User: The target is a bacterial FHA domain-containing protein, and the binder is a nanobody.

Target sequence: MVKLVLSFQGVLVREYALDRPVLTIGRHQENDIVIDHMGVSGTHARVAVDGQSVILTDLRSTNGTYVNGHRVTEAELRPNDWISIGKHILTFKAGAR

Starting nanobody: QVQLQESGGGLVQAGGSLRLSCAASGNISGIFLMGWYRQAPGKEREFVAGIFSAGYTIYADSVKGRFTISRDNAKNTVYLQMNSLKPEDTAVYYCAVMKYSDDDFEPPYMYWGQGTQVTVSS

Backbone model:
Amino acid sequence: MVKLVLSFQGVLVREYALDRPVLTIGRHQENDIVIDHMGVSGTHARVAVDGQSVILTDLRSTNGTYVNGHRVTEAELRPNDWISIGKHILTFKAGAR
Amino acid sequence: QVQLQESGGGLVQAGGSLRLSCAASGNISGIFLMGWYRQAPGKEREFVAGIFSAGYTIYADSVKGRFTISRDNAKNTVYLQMNSLKPEDTAVYYCAVMKYSDDDFEPPYMYWGQGTQVTVSS
């Protein structure tokens, strides 16, 4: 089971199962993963599940999308990678199965 | 704006331990993350461990259980305790700081130290 764990200042906000081919991330309420903060673009990024690969794509956000502290346009996620969008952290978790 | 001073690298046999230190000075307001990255010859720089301003930590899978990051807030210093070292841990280790400005519409900045060599012999 793969999921993104959203936290702010070290506190769990919510977990999101990656149970669809594409999930969007952003400030607007129509996103699958909503981060309601001024430093986050309305439609900021997306994550796509393609077989065993999980691909994160920045959607030309104002402040960028960062994986393990590096700004990315696109990145394949590995277990325990941390994604920062504004001051929120999404941690990629993949179970044994 | 942020000056980073690493120390503690060196040569150690496999199974051994080293402790890295990194002191931050200058404009240290707005620090979001202090952490360690490493770069082996012919490879890209990779994240090793980080401690966030809120106090929680994140580790790369390859070092989890062997490395421990900690911070001395009074000294603005971060430490990396590296135990059970393997030849694969051989790299230049860089201290890094990610800082946010007060402007929500400005991306964060990443500051880097000059690096310290860690060599693990078999």
């Amino acid at each position: 089971m793969v999921k993104l764990v959203l936290s702010f200042q070290g506190v769990l906000v919510r977990e999101y199962a990656l149970d669809r081919p594409v999930l969007t991330i952003g400030r607007h309420q129509e996103n699958d993963i909503v981060i309601d903060h001024m430093g986050v673009s309305g439609t900021h990024a997306r994550v796509a599940v393609d077989g065993q690969s999980v691909i994160l794509t920045d959607l030309r956000s104002t402040n960028g999308t960062y994986v393990n502290g590096h700004r990315v346009t696109e990145a394949e996620l590995r277990p325990n990678d941390w994604i920062s969008i504004g001051k929120h952290i999404l941690t990629f978790k993949a179970g044994a199965r | 704006q942020v000056q980073l001073q690493e120390s503690g690298g060196g040569l150690v046999q496999a199974g051994g331990s080293l402790r890295l230190s990194c002191a931050a000075s200058g404009n240290i307001s707005g620090i979001f993350l202090m952490g360690w990255y490493r770069q082996a010859p012919g490879k890209e720089r990779e994240f090793v461990a980080g401690i966030f301003s809120a106090g929680y930590t994140i580790y790369a899978d390859s070092v989890k259980g062997r490395f421990t990051i900690s911070r001395d807030n009074a000294k603005n210093t971060v430490y990396l305790q590296m135990n059970s070292l393997k030849p694969e841990d051989t790299a230049v280790y860089y201290c890094a700081v990610m800082k946010y400005s007060d402007d929500d519409f400005e991306p964060p900045y990443m500051y880097w130290g000059q690096g310290t060599q860690v060599t693990v012999s078999s």

Where do they meet?

Reply: The site spans target strands carrying W82 and I89 and loops carrying Q9, G10, N80 and K87. Binder L33, F47, F52 and I58 gather around target W82, while CDR3 reaches toward target Y66 and K87. Numbering is sequential along each chain, not by an antibody scheme. Every structure, and every verdict on binding, is computed rather than measured.

User: Each round makes replacements in the working design, the best nanobody so far, and is compared with it. Do L to V at position 33, S to T at 53 and A to G at 54 damage the interface?

Reply: No, predicted binding benefits, and this becomes the working design. Binder V33 keeps leucine's contact with target W82. Binder T53 gains a backbone hydrogen bond to target G10, while G54 eases away from target Q9. Glycine's flexibility may help the backbones meet, but no replacement can be credited alone.

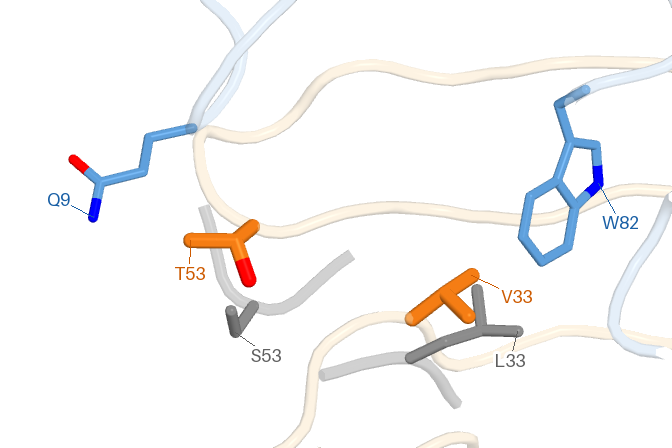
L to V at 33 and S to T at 53 near target Q9 and W82, with old side chains gray, new ones orange and target residues blue. Here and below, any dashes link polar atoms that lie close in one sampled model; only those that persist from model to model count as bonds in the text.

User: Are F to Q at position 32, I to Q at 58, M to L at 98 and Y to K at 109 favourable?

Reply: Yes, they are predicted to be favourable, and all carry forward. In CDR2, binder Q58 still lies against target W82 but adds hydrogen bonds to it and to target N80, which isoleucine's side chain cannot make. Binder Q32 trades target K87 for Q9, and binder L98 trades target Y66 for I89. Position 109 makes no lasting contact either way. The pose also shifts, bringing binder E44 into a salt bridge with target R78, so the gain belongs to the set.

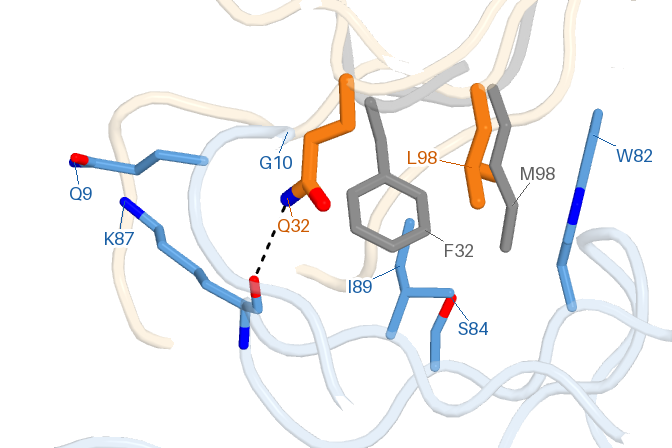
F to Q at 32 and M to L at 98 near target Q9, W82, K87 and I89, with the old binder laid onto the new pose.

User: Good or bad for binding: Y to V at position 100?

Reply: Good, by prediction, so valine joins the working design. In CDR3, tyrosine rested against target K87, whereas valine reaches both K87 and I89. A compact hydrophobic side chain seems to suit this spot, even though binder S101 loses a backbone hydrogen bond to target K87.

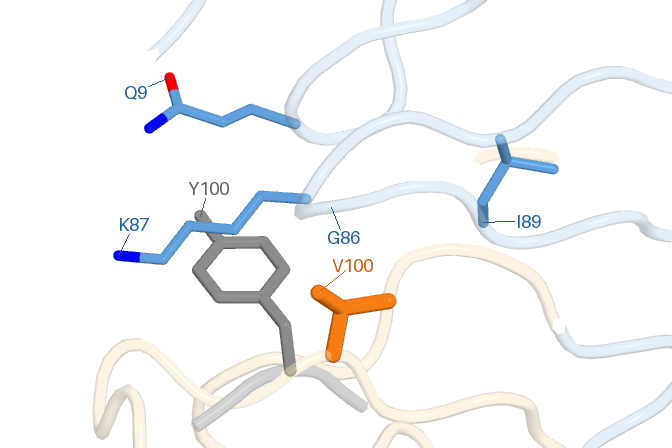
Y to V at 100 beside target K87 and I89.

User: Is the variant with V to I at position 33, G to A at 54, Y to N at 56 and Q to I at 58 better, worse or the same?

Reply: Far worse in the prediction, so the working design stays. Binder I58 lacks glutamine's hydrogen bonds, N56 moves from target V5 to L12, and binder F52 loses target G10 and I89. Binder I33 and A54 add contacts with target I89 and V11, respectively, which evidently do not compensate.

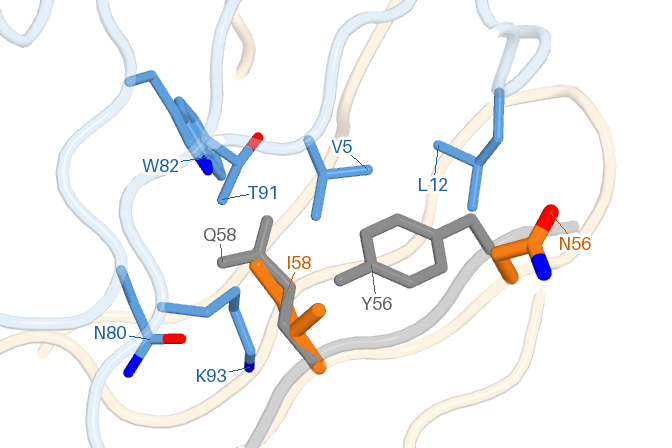
Q to I at 58 and Y to N at 56 near target V5, L12, N80 and W82.

User: Tighter or looser binding after S to L at position 101?

Reply: Neither is predicted, and serine stays. Both side chains only graze target K87, so the added hydrophobic bulk probably has little to bury against.

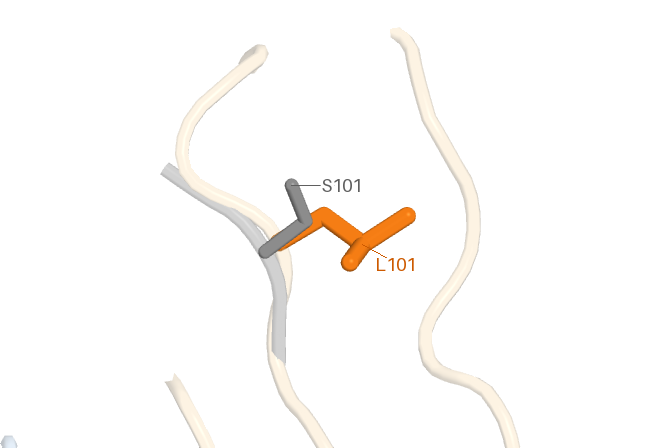
S to L at 101, with no target residue close enough to draw.

User: Does Q to I at position 58 alone damage the interface?

Reply: Yes, predicted binding suffers, and glutamine stays. Isoleucine still touches target W82, but the hydrogen bonds to target N80 and W82 disappear, as does binder Y37's contact with W82. This suggests the position needs a polar tip as well as close packing.

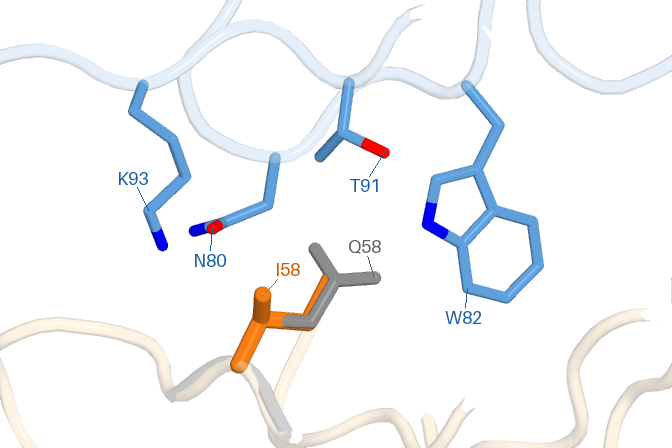
Q to I at 58 beside target N80 and W82.

User: Is Y to H at position 56 favourable?

Reply: It is predicted to be neutral and is not kept. Binder Y56 leans on target V5, while histidine hydrogen-bonds to target S7 and touches V11 and L12. The exchange appears to be an even one.

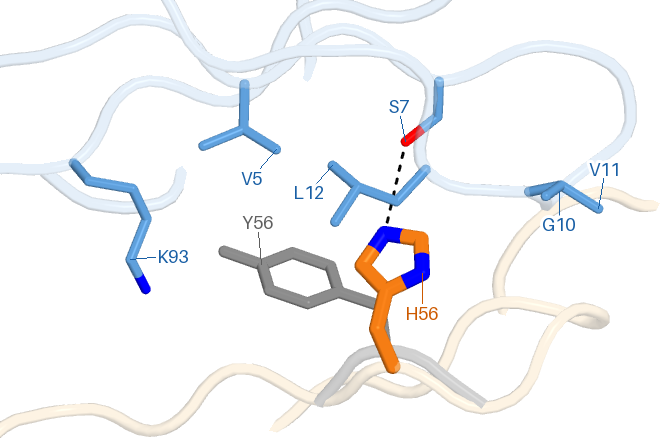
Y to H at 56 among target V5, S7, V11 and L12.

User: Good or bad: T to R at position 53?

Reply: Neither, as modelled, so threonine stays. In the working design it only skims target Q9 and G10. Arginine settles against G10 but finds no salt bridge, which may be why it adds little.

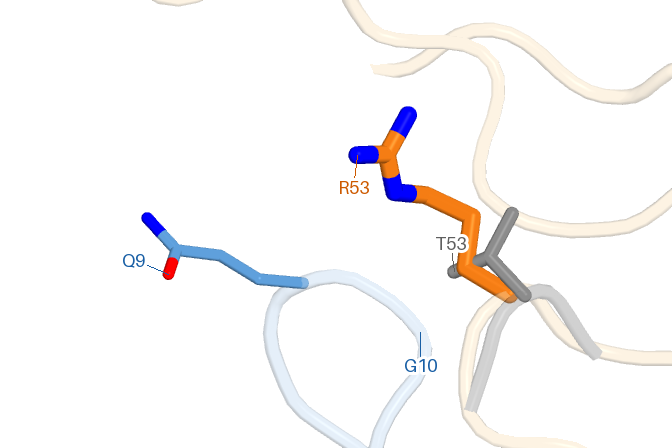
T to R at 53 near target Q9 and G10.

User: Is D to Q at position 102 better, worse or the same?

Reply: About the same by prediction, and aspartate stays. Both hydrogen-bond to target K87 through the binder's backbone, so the side chain probably matters little. A new hydrogen bond from binder T53 to target Q9 brings no clear gain.

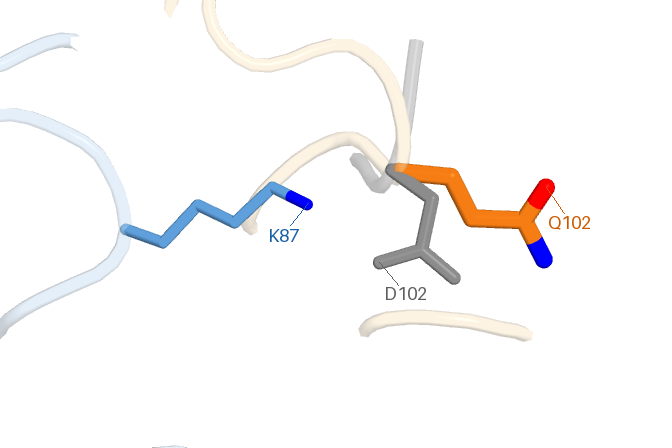
D to Q at 102 beside target K87.

User: Tighter or looser after G to D at position 54, Y to F at 56 and D to S at 104?

Reply: Looser is the prediction, so none is kept. Binder D104 formed a salt bridge with target K87 that neutral serine cannot replace, a plausible cost. Binder F56 retains target V5, and D54 adds contacts with target V11 and L12, though it puts a charge beside hydrophobic side chains.

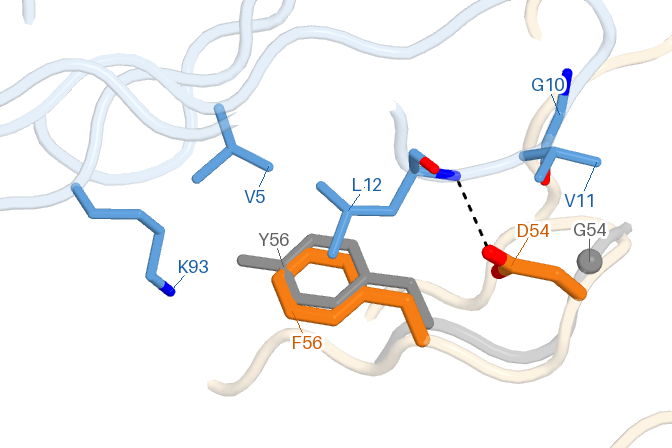
G to D at 54 and Y to F at 56 near target V5, G10, V11 and L12.

User: Do F to W at position 52, Y to H at 56, L to I at 98 and D to E at 104 damage the interface?

Reply: Yes, predicted binding suffers greatly, and all are dropped. No reliable bound arrangement emerges, so contacts cannot explain the result. Binder F52 had fitted against target S7, G10 and I89, and L98 against target W82 and I89. Histidine at 56 was tolerated alone, so suspicion falls on the others or on the combination.

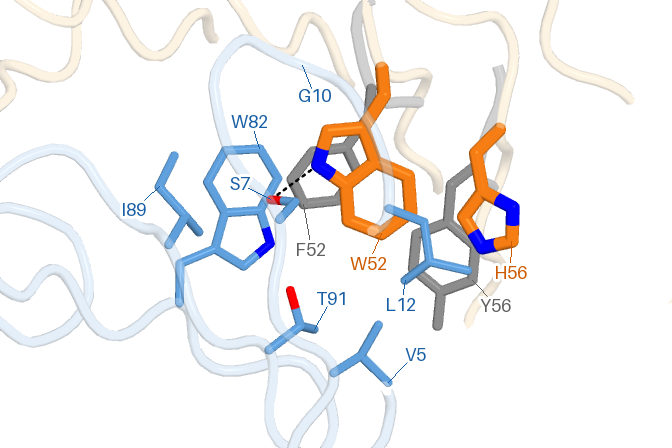
F to W at 52 and Y to H at 56 near target V5, S7, G10 and I89.

User: Are F to W at position 52, S to A at 101 and P to V at 108 favourable?

Reply: No, they are predicted to be strongly unfavourable and are not kept. Binder W52 loses target S7 and I89 and meets W82 instead. Binder Q58 loses its packing against target W82, and V100 loses target I89. Positions 101 and 108 keep their contacts, so the larger ring is the likeliest disruption, though it is not isolated.

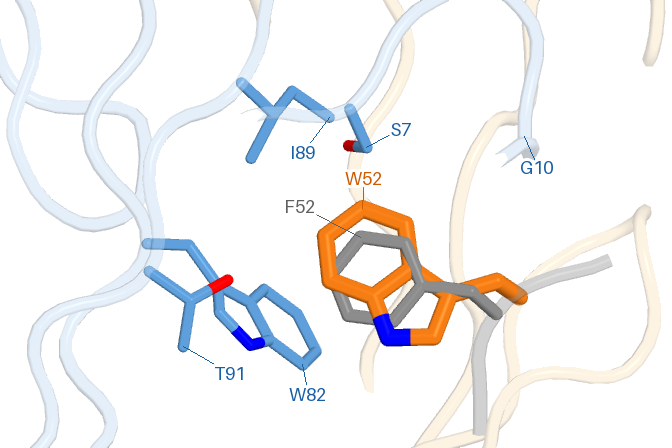
F to W at 52 among target S7, G10, W82 and I89.

User: Good or bad: G to F at position 54, Y to F at 56, Q to S at 58 and D to T at 102?

Reply: Very bad, as predicted, so nothing carries forward. Binder F54 touches target V11 but loses the backbone hydrogen bond glycine made with target G10, and F56 slides from target V5 to V11 and L12. Binder S58 seems too short for glutamine's hydrogen bonds, while T102 keeps its backbone link to target K87.

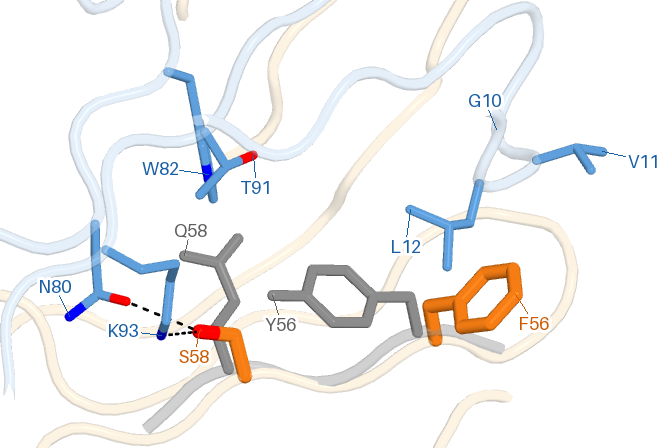
Q to S at 58 and Y to F at 56 near target V11, L12, N80 and W82.

User: Is Y to Q at position 59 better, worse or the same?

Reply: The same in the prediction, and tyrosine stays. Either residue only brushes target N80 and K93, suggesting a peripheral position. Binder Q58 picks up target T91 without clear benefit.

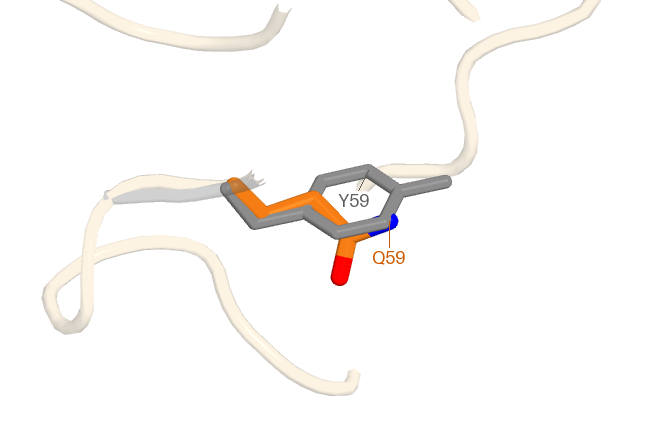
Y to Q at 59, with no target residue near enough to show.

User: Tighter or looser after M to Y at position 110?

Reply: Much looser by prediction, so methionine stays. At the end of CDR3, it nestles against target N68 and W82. Tyrosine keeps both and adds target G69, but binder Y37 loses W82. The rigid ring may crowd a space that flexible methionine fits.

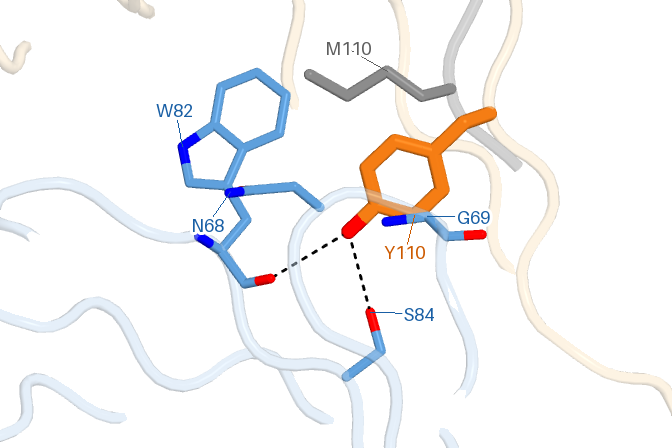
M to Y at 110 beside target N68, G69 and W82.

User: Do G to A at position 54, Y to W at 56, Y to F at 59 and L to Y at 98 damage the interface?

Reply: Yes, binding is expected to suffer, and the working design stands. Binder W56 spreads onto target L12, T91 and K93, A54 adds target V11, and F59 remains marginal. Binder Y98 adds target N68, G69 and a hydrogen bond to S84. Binder F52 loses target I89, but otherwise the richer contacts do not explain the decline.

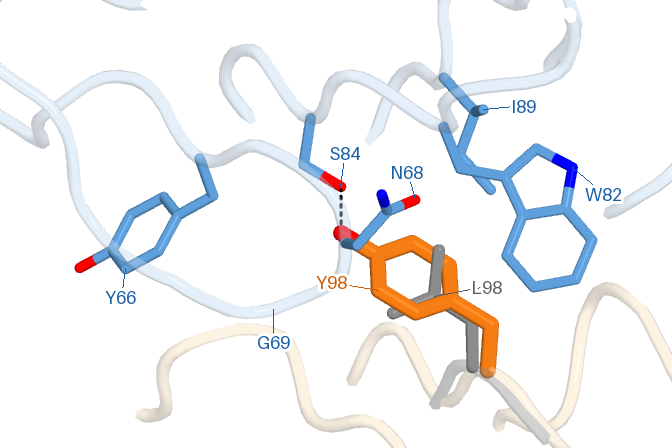
L to Y at 98 among target N68, G69, W82, S84 and I89.

User: Is Q to L at position 58 favourable?

Reply: No, it is predicted to be unfavourable, and glutamine stays. Leucine touches target W82, T91 and K93 but, like isoleucine, forfeits the hydrogen bonds and binder Y37's contact with W82. Extra hydrophobic contact seems a poor substitute for the amide.

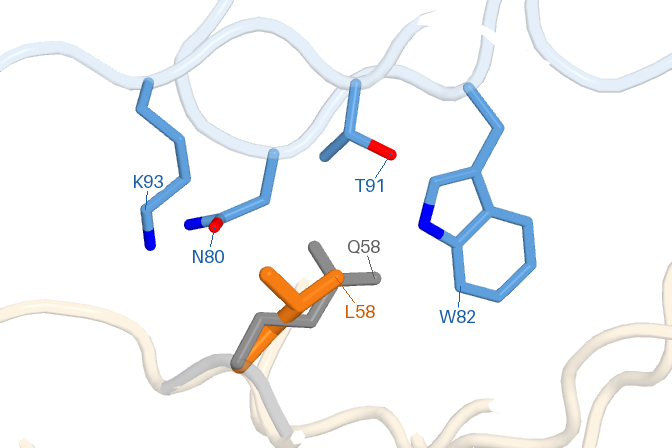
Q to L at 58 near target N80, W82, T91 and K93.

User: Good or bad: V to W at position 33, Y to M at 56 and Q to L at 58?

Reply: Very bad in the prediction, so all are discarded. The complex is too uncertain to read contacts from. Leucine at 58 is already costly alone, and tryptophan may not fit where binder V33 meets target W82, but that is conjecture.

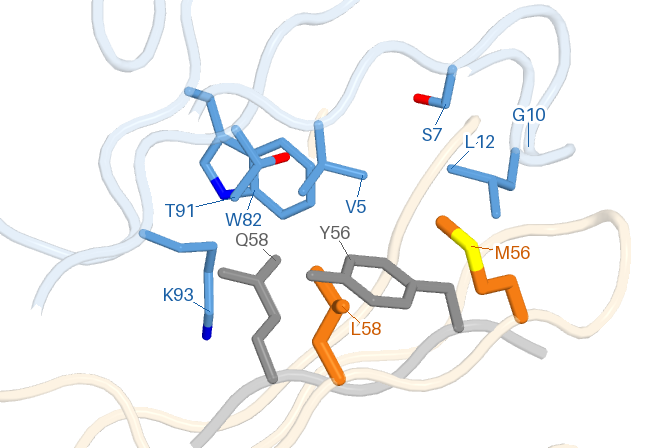
Q to L at 58 and Y to M at 56 near target V5, W82, T91 and K93.

User: Is the variant with V to I at position 33, F to M at 52 and Y to L at 56 better, worse or the same?

Reply: Worse by prediction, and it is not kept. Binder I33 gains target I89, but M52 loses it, and L56 all but lets go of target V5. Giving up the aromatic rings may weaken CDR2's fit, though the effects cannot be separated.

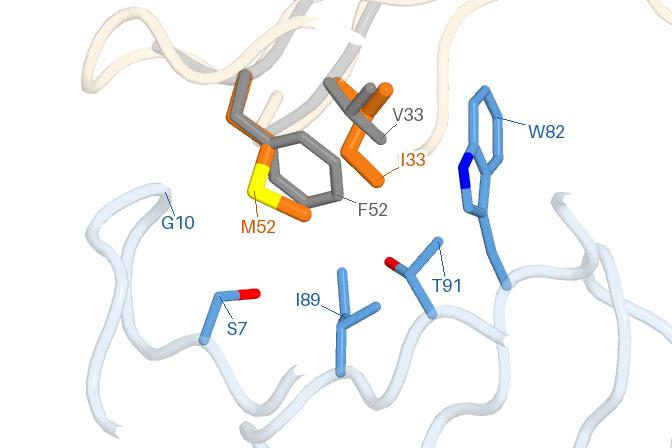
F to M at 52 and V to I at 33 near target S7, G10, W82 and I89.

User: Which design is best overall?

Reply: The working design from round 3, which carries the replacements of the first three rounds. Its modelled interface is confident, and its predicted binding is far better than the start's.

Final nanobody: QVQLQESGGGLVQAGGSLRLSCAASGNISGIQVMGWYRQAPGKEREFVAGIFTGGYTQYADSVKGRFTISRDNAKNTVYLQMNSLKPEDTAVYYCAVLKVSDDDFEPPKMYWGQGTQVTVSS

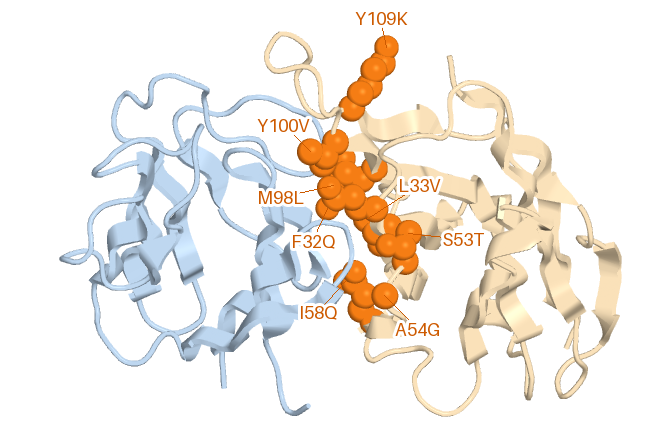
The final complex, with the target pale blue, the binder pale orange and side chains that differ from the start as orange spheres.

User: What does this target want from a binder?

Reply: The predictions favour a close hydrophobic fit around target W82 and I89, supplied by binder V33, Y37, F47, F52, L98, V100 and M110, with polar contacts at its edges. Single replacements give the firmest preferences: glutamine at 58 to hydrogen-bond with target N80 and W82, compact valine over tyrosine at 100, and flexible methionine over tyrosine at 110.

Combined replacements more tentatively favour phenylalanine at 52, glycine at 54 for backbone pairing with target G10, and aspartate at 104 opposite target K87. Binder positions 53, 56, 59, 101 and 102 each tolerate the one replacement tried there alone.

The predictions argue against a purely hydrophobic side chain at 58 and a bulky ring at 110, and less certainly against larger residues at 33, 52, 54 and 98. They favour preserving the fit around target W82 and I89 over simply adding contacts.